The target is a transferase.

Target sequence: MARLARRVQVENDFGEIMHYDRHTGGGFVSPHARVPESVPVGWGTYVEKGAVVGHGCRLGDGTWIDRDVVLGRDVRVGDNVRIAPEARVGDRARVGSGARVGRRVLVEAGAVVPPDEIVPDDATVRRRGGLRSGYDVAA

Starting nanobody, numbered sequentially along the chain: QLQLVESGGGLVQAGGSLRLSCTASGSVFSMGWFRQGPGKEREFVAVIYVKDGETYYVDSVKGRFTISRDNAKNTLYLQMNSLKSEDTAVYYCAAITRPPPPHLYWGKGTRVTVSS

Backbone model:
Amino acid sequence: MARLARRVQVENDFGEIMHYDRHTGGGFVSPHARVPESVPVGWGTYVEKGAVVGHGCRLGDGTWIDRDVVLGRDVRVGDNVRIAPEARVGDRARVGSGARVGRRVLVEAGAVVPPDEIVPDDATVRRRGGLRSGYDVAA
Amino acid sequence: QLQLVESGGGLVQAGGSLRLSCTASGSVFSMGWFRQGPGKEREFVAVIYVKDGETYYVDSVKGRFTISRDNAKNTLYLQMNSLKSEDTAVYYCAAITRPPPPHLYWGKGTRVTVSS
Repeated sequence: MARLARRVQVENDFGEIMHYDRHTGGGFVSPHARVPESVPVGWGTYVEKGAVVGHGCRLGDGTWIDRDVVLGRDVRVGDNVRIAPEARVGDRARVGSGARVGRRVLVEAGAVVPPDEIVPDDATVRRRGGLRSGYDVAA
Repeated sequence: QLQLVESGGGLVQAGGSLRLSCTASGSVFSMGWFRQGPGKEREFVAVIYVKDGETYYVDSVKGRFTISRDNAKNTLYLQMNSLKSEDTAVYYCAAITRPPPPHLYWGKGTRVTVSS
């Protein structure tokens, strides 16, 4: 009985019915994603199939973690963030509210993506020992 | 573009009650109430999911606040009982539309002042 209330169906913008499990924090996690129960996933946040989230993370509200995204340990993701498919976010990195992280982006461990930043596809966000960020498109 | 219109705020004595309303202009997946007290960050109060009616509350309001929805009027309510001075804030209606990508919308807010 209680377990049936956990599974939910959501119609996406293309008319497809997506299936999610309710998660700690009020968000929705694909049954084909790996997110520890102890990681809070905020209200209105979706974690798509193939995504993997390390222990100690926090995911804010209204955020979208797209397919096959990998978040390391102790990552903090703010509100209204979109992380496009196949991006990788290293341990202890911080992704500020409103940021848009492109496909296949690498955010290095400990790096900071500032609020509202737009990181283009394939870029690397490097750790600089502070508040600065650097971008590099893999050749 | 979704619009959210709150009402029902006002001045009330501690121990009293208020009922907030928020009418949405279109379809929503989930709605909720957030609040921002003087000099504080906006904080979660309560949410409701439209399809199954499931609700969640911040601990500080459990047993005192009740979130509900009138489907026919597309209107969200927050019944606030046993109000305390720390409940003083601007209360914001919020809504999430269908993913992907999710879209988070905010109302303009309605002020609640609880006098001691």

All structures and effects on binding described here are computed rather than measured, and may be mistaken.

## Mutant 1: P99G/P100R

The double edit P99G/P100R, in the binder's proline-rich CDR3 loop, is predicted to weaken binding. In the starting design, P99 rests against the target's V10 and Y46, and P100 against its N12 and W64. The mutant has no reliable pose from which to read new contacts. Proline both restricts the backbone and offers a compact nonpolar surface, so shape or packing may suffer, but the effects of the two edits cannot be separated here. The starting design remains the incumbent, the best design so far and the basis for the next mutant.

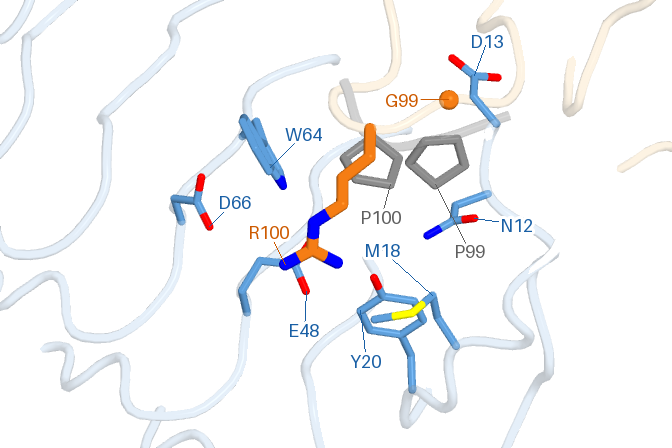
P99G/P100R near target N12, Y20, E48 and W64, with old side chains in gray, new ones in orange and target residues in blue. Only one of the repeated predictions is pictured each time, with dashes for its possible hydrogen bonds; the description keeps to bonds found in a majority of the models.

## Mutant 2: I96L/P101D

With I96L/P101D, also in CDR3, the nanobody is less likely to bind, by the model. The incumbent sets I96 against target W43 and G44, and P101 against target W64, whereas the mutant's placement is uncertain. Leucine keeps the hydrophobic character of isoleucine but branches differently, and aspartate brings a charge to a position that faced an aromatic ring. Either could be responsible, and neither is kept.

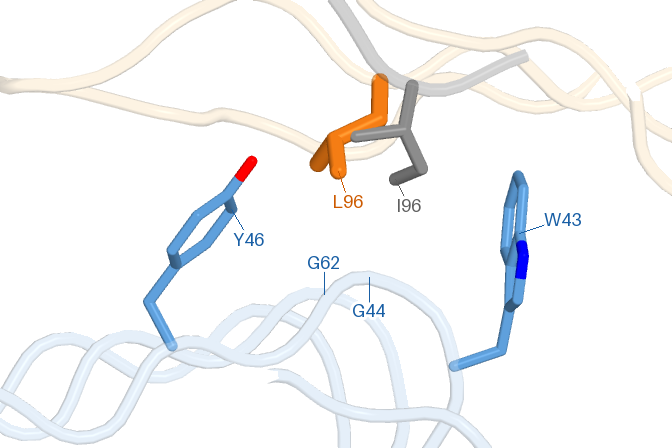
The I96L edit beside target W43, G44, Y46 and G62.

## Mutant 3: P102Q

P102Q, which replaces the last proline of the CDR3 run, is predicted to destabilize the complex. The ring of P102 lies against target Y46 and W64, while its backbone forms a hydrogen bond with target R82. No dependable pose emerges with glutamine. Proline rings pair well with aromatic faces, and a flexible polar side chain is probably a poor substitute. The incumbent stands.

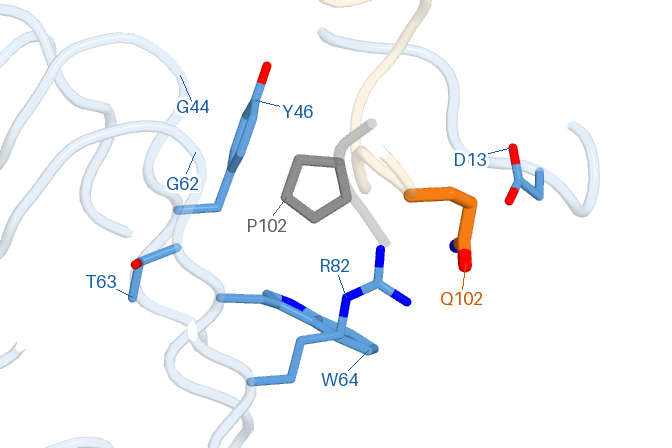
P102Q laid onto the incumbent's pose, near target Y46, W64 and R82.

## Mutant 4: P102L

Putting leucine at the same position, P102L, is predicted to weaken binding. The proline's contacts with target Y46, W64 and R82 again give way to an uncertain arrangement. Since a polar and a hydrophobic replacement both fall short, the site seems to depend on something particular to proline, such as its small ring or its hold on the backbone. P102 stays.

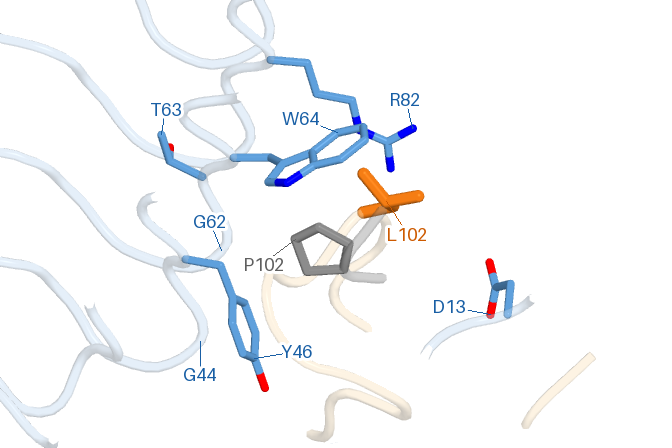
P102L superimposed on the incumbent's pose, with target G44, Y46, W64 and R82.

## Mutant 5: E54D/Y56L

E54D/Y56L, in and beside the binder's CDR2, is predicted to strengthen binding. E54 merely leans on target R22, whereas the shorter D54 forms a salt bridge with it. Y56 only grazes that arginine, and L56 has no consistent contact with the target. Farther away, binder L104 gains packing against target D61 and a backbone hydrogen bond to target N80.

A better placed carboxylate may explain the gain, as may a small change in how CDR3 is seated. Neither edit is tested alone, so the credit belongs to the pair. This mutant becomes the incumbent.

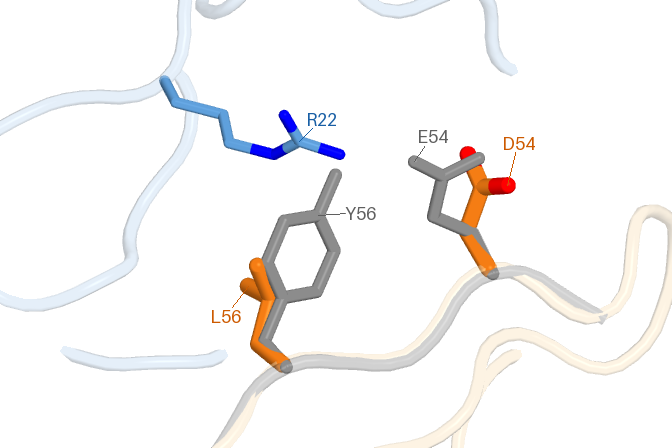
E54D/Y56L beside target R22, with the previous binder laid onto the new pose.

## Mutant 6: S30V

The CDR1 edit S30V is predicted to destabilize the complex severely. The incumbent's S30 sits against target W43, but the valine mutant cannot be placed with confidence. A hydrophobic residue might seem a natural partner for tryptophan, yet it helps only if it fits. Valine branches close to the backbone and lacks the serine hydroxyl, so it may crowd the ring or forfeit a polar interaction. Serine is retained.

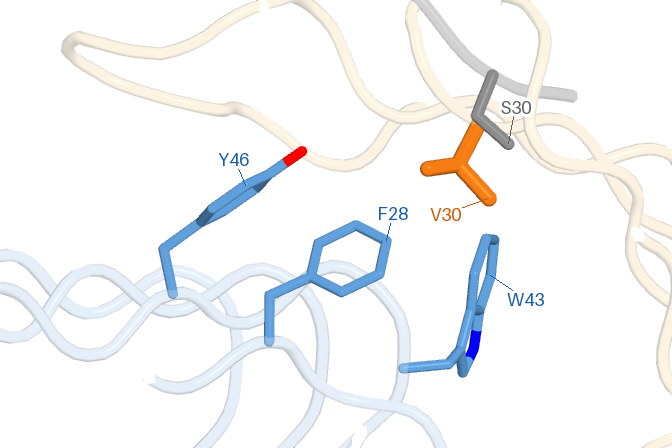
S30V among target F28, W43 and Y46.

## Mutant 7: P101Q

P101Q makes the nanobody far less likely to bind, by the model. In the incumbent, this CDR3 proline touches target W64 and R82, and the glutamine version has no well-defined pose. The edit plausibly removes a snug contact with the tryptophan and also loosens the backbone that positions the neighboring P102. It is discarded.

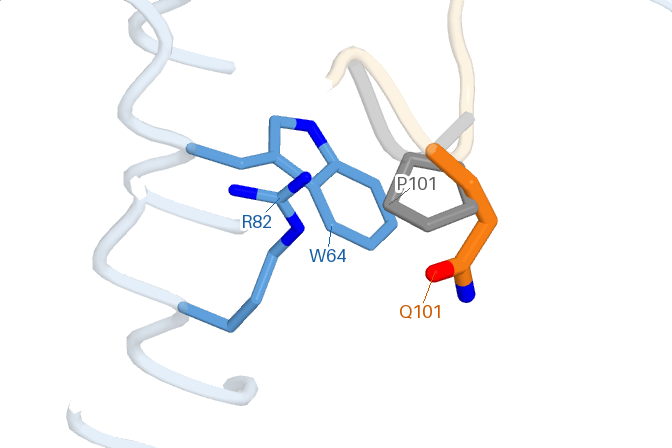
P101Q next to target W64 and R82.

## Mutant 8: I96N

Near the start of CDR3, I96N is predicted to weaken binding greatly. I96 covers target W43 and G44, and no trustworthy contacts can be assigned to N96. Because glycine has no side chain, it can leave a hollow beside the tryptophan for a nonpolar group to fill. An asparagine there would probably have to shed water without finding hydrogen bonds in return. The incumbent keeps I96.

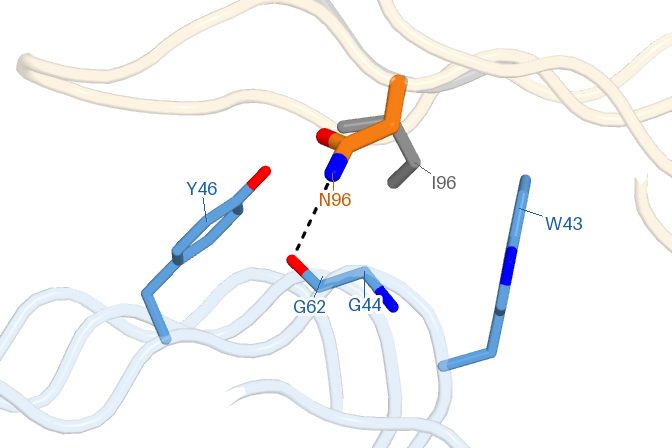
I96N with target W43, G44, Y46 and G62.

## Mutant 9: Y49M

Y49M, in CDR2, is predicted to destabilize the complex. Methionine lies against target F28 just as tyrosine does, but the salt bridge between binder D54 and target R22 disappears. The flexible methionine may match F28 less well than an aromatic ring, or it may support the surrounding loop differently. An edit can therefore preserve its own contact while disturbing another. Y49 remains.

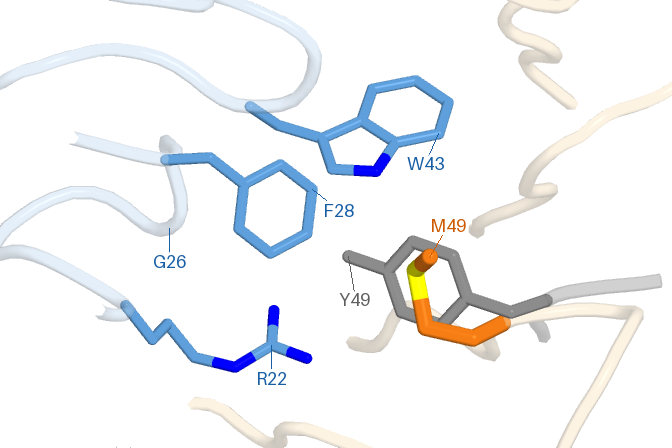
Y49M near target R22, G26, F28 and W43.

## Mutant 10: S30Y

The S30Y mutant is much less likely to bind, by the model. Serine's contact with target W43 is replaced by no settled arrangement at all. Tyrosine carries a hydroxyl too, but at the far end of a large ring. Taken with S30V, the result suggests that this CDR1 position has little room for anything bigger than serine. The incumbent is unchanged.

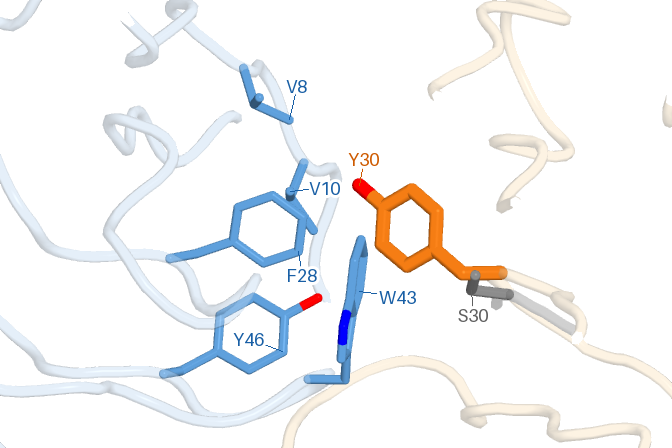
S30Y amid target V10, F28, W43 and Y46.

## Mutant 11: L104V

Toward the end of CDR3, L104V is predicted to weaken binding. Valine preserves leucine's packing against target W43 and D61 and its backbone hydrogen bond to target N80, and it also touches target G62. Binder H103 now rests on and hydrogen-bonds to that same N80, but binder P102 loses its backbone hydrogen bond to target R82.

These contacts do not clearly explain the outcome. Perhaps the loop shifts to bring the shorter side chain to the surface, at some cost to its fit elsewhere. The edit is not carried forward.

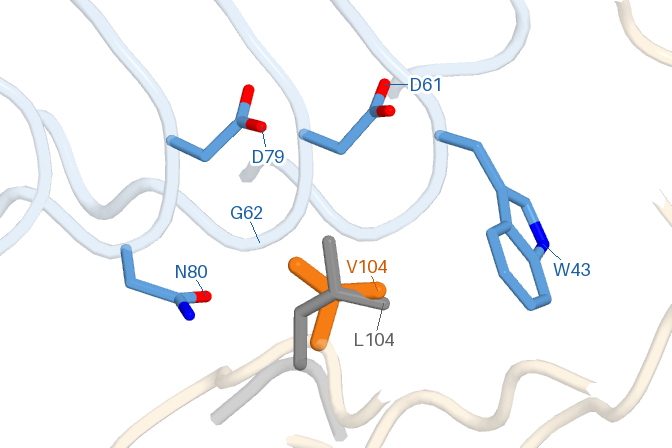
L104V beside target W43, D61, G62 and N80.

## Mutant 12: Y49P/P99E

Y49P/P99E, which alters CDR2 and CDR3 together, is predicted to destabilize the complex greatly. The incumbent's Y49 meets target F28 and its P99 meets target V10 and Y46, while the mutant finds no convincing pose. Proline could distort the strand leading into the CDR2 turn, and glutamate could be uncomfortable on a largely nonpolar patch. Their shares of the loss are unknown, and both are dropped.

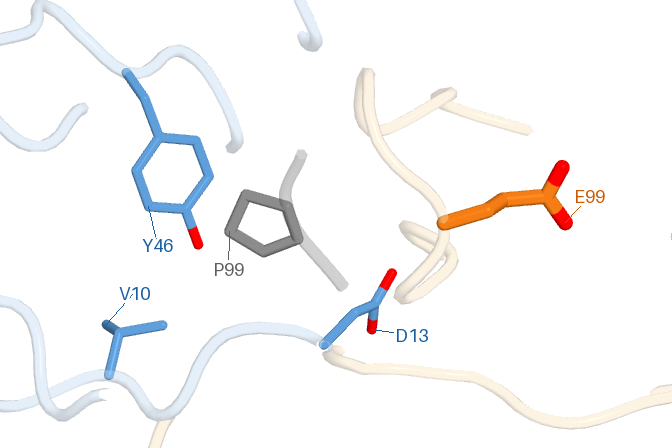
The P99E edit laid onto the incumbent's pose, near target V10, D13 and Y46.

## Mutant 13: L104N

L104N is predicted to weaken binding sharply. Leucine lies against target W43 and D61 with its backbone bonded to target N80, and the asparagine mutant cannot be reliably positioned. Asparagine has the same backbone groups, so the side chain is the likely cause. The milder loss with valine suggests that nonpolar character matters most here, with leucine's length or shape adding to the fit. L104 is kept.

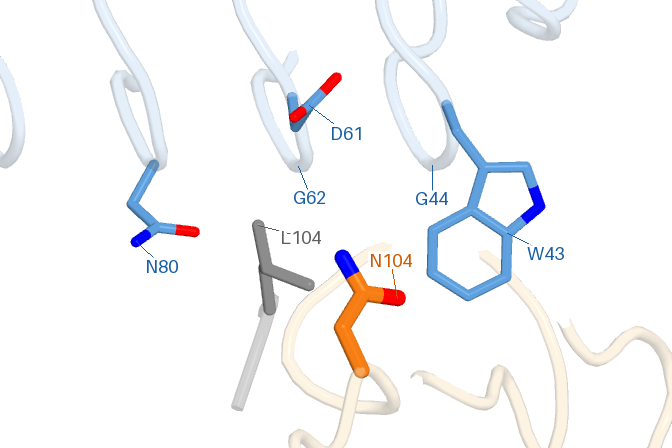
L104N with target W43, G44, D61 and N80.

## Mutant 14: Y49E/L104F

Combining Y49E with L104F leaves the nanobody far less likely to bind, by the model. In the incumbent, Y49 contacts target F28, and L104 contacts target W43, D61 and N80. Where the new residues would lie is unclear. Glutamate is a poor chemical match for a phenyl face, and phenylalanine may be too bulky for leucine's place, but this mutant isolates neither effect. The incumbent holds.

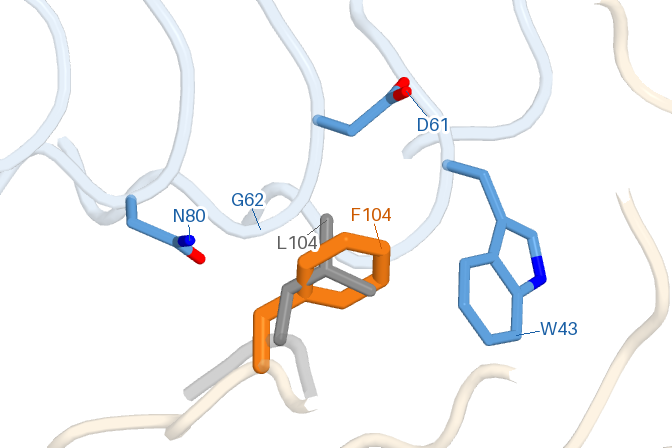
The L104F edit near target W43, D61, G62 and N80.

## Mutant 15: A95V

At the base of CDR3, A95V is predicted to destabilize the complex. Alanine and valine each make only glancing contact with target W43, so the contacts do not account for the difference. The extra bulk might disturb packing within the nanobody itself. Alanine stays.

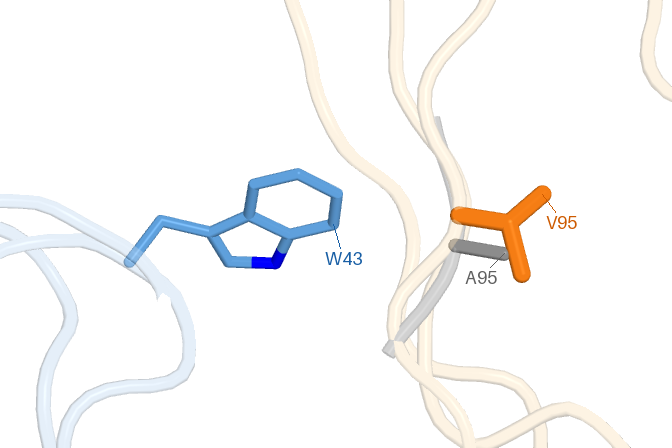
A95V beside target W43.

## Mutant 16: P99G

P99G, this time on its own, is predicted to stabilize the complex. Where proline presses on target V10 and Y46, glycine only brushes them. Its neighbors gain, however: binder P100 now reaches target Y46, and binder P102 reaches target G44. Meanwhile binder Y49 leaves target F28, and binder D54 loses its salt bridge with target R22.

Glycine's backbone freedom may let the remaining prolines settle more closely, enough to outweigh the lost CDR2 contacts. The result also points to P100R as the likelier liability in mutant 1, although that mutant lacks E54D/Y56L. P99G joins the incumbent.

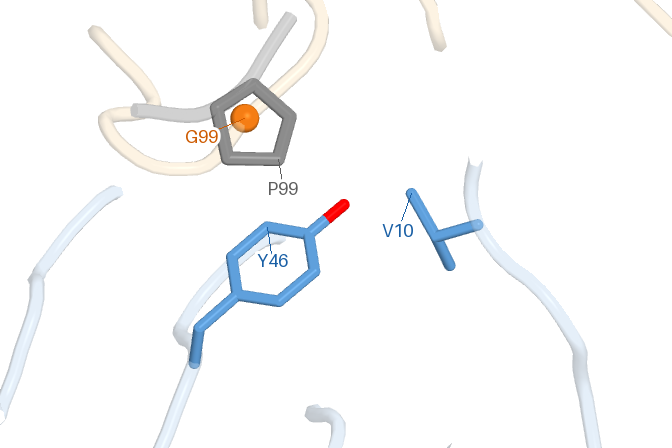
P99G next to target V10 and Y46.

## Mutant 17: F29L

With the CDR1 edit F29L, the nanobody is more likely to bind, by the model. Leucine maintains phenylalanine's contact with target F28, and the new interactions appear in CDR3. The backbone of binder G99 forms a hydrogen bond to target Y46, and binder H103 forms one to target N80. A smaller hydrophobic side chain may satisfy F28 while giving CDR3 room to align its polar groups. This mutant is adopted as the incumbent.

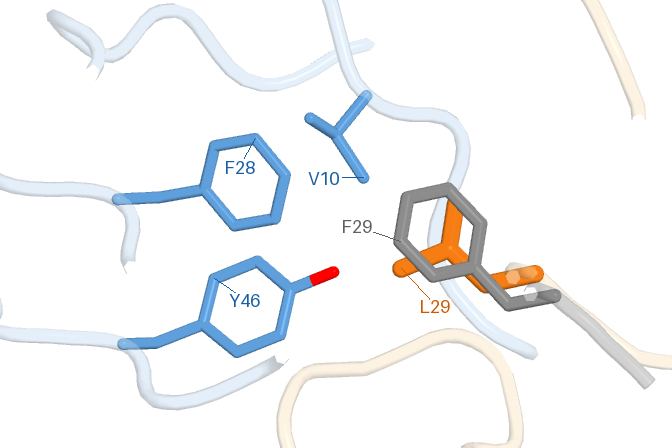
F29L among target V10, F28 and Y46.

## Mutant 18: P100E

P100E is predicted to weaken binding by a wide margin. In the incumbent, this CDR3 proline lies against target Y46 and W64, and no credible pose is found with glutamate. A carboxylate is probably ill suited to those aromatic surfaces, and losing a proline directly after G99 may leave the loop too mobile. The edit is set aside.

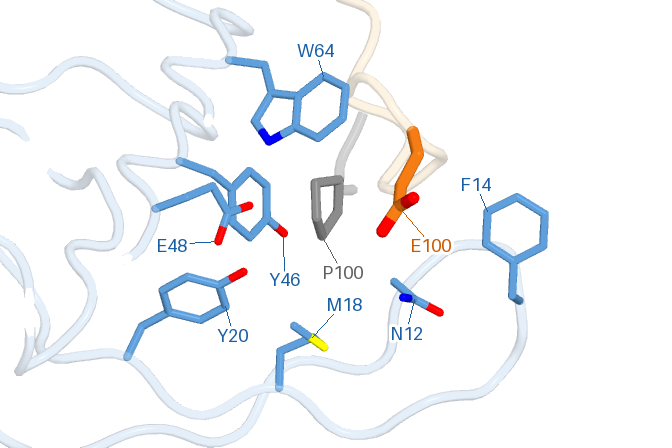
P100E overlaid on the incumbent's pose, near target Y20, Y46, E48 and W64.

## The resulting design and what the target favors

The best design overall is mutant 17, which carries F29L/E54D/Y56L/P99G. It is predicted to bind far more strongly than the starting nanobody, and its interface is modelled with confidence.

Final sequence: QLQLVESGGGLVQAGGSLRLSCTASGSVLSMGWFRQGPGKEREFVAVIYVKDGDTLYVDSVKGRFTISRDNAKNTLYLQMNSLKSEDTAVYYCAAITRGPPPHLYWGKGTRVTVSS

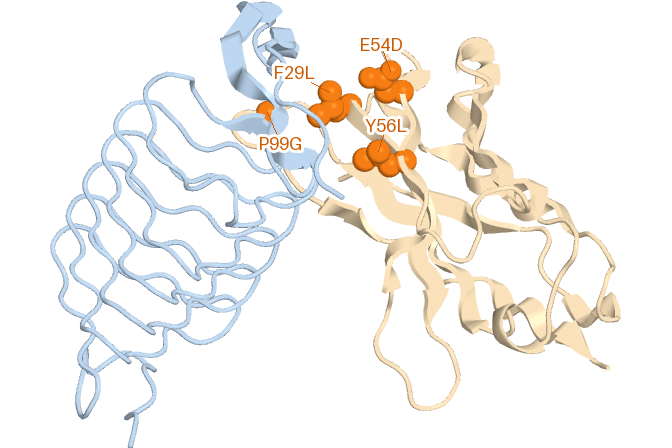
The whole final complex, with the target in pale blue, the binder in pale orange and the side chains changed by F29L/E54D/Y56L/P99G as orange spheres.

The predictions favor a binder that fits compact, mostly nonpolar side chains around the target's aromatic residues. Target W43 is central, surrounded by binder S30, F34, V47, A94, I96 and L104. Among the residues tried, the preferred ones are a small serine at 30, which also hydrogen-bonds to W43 in the final design, isoleucine at 96 and leucine at 104. Binder F34, V47 and A94 are never edited, so their tolerance is unknown. Against target F28, leucine at binder position 29 is favored over phenylalanine.

Target Y46 and W64 are best served by the binder's rigid P100, P101 and P102, preceded by a flexible glycine at 99. Hydrogen bonds complete the fit, from the backbone of binder G99 to target Y46, and from binder H103 and the L104 backbone to target N80. The CDR2 contacts appear more negotiable: E54D/Y56L is favored as a pair and tyrosine is preferred to methionine at 49, yet the final interface does without the salt bridge to target R22.

The predictions argue against added bulk at binder positions 30 and 95, polar side chains at 96 and 104, a shorter side chain at 104, and replacement of the prolines at 100 to 102.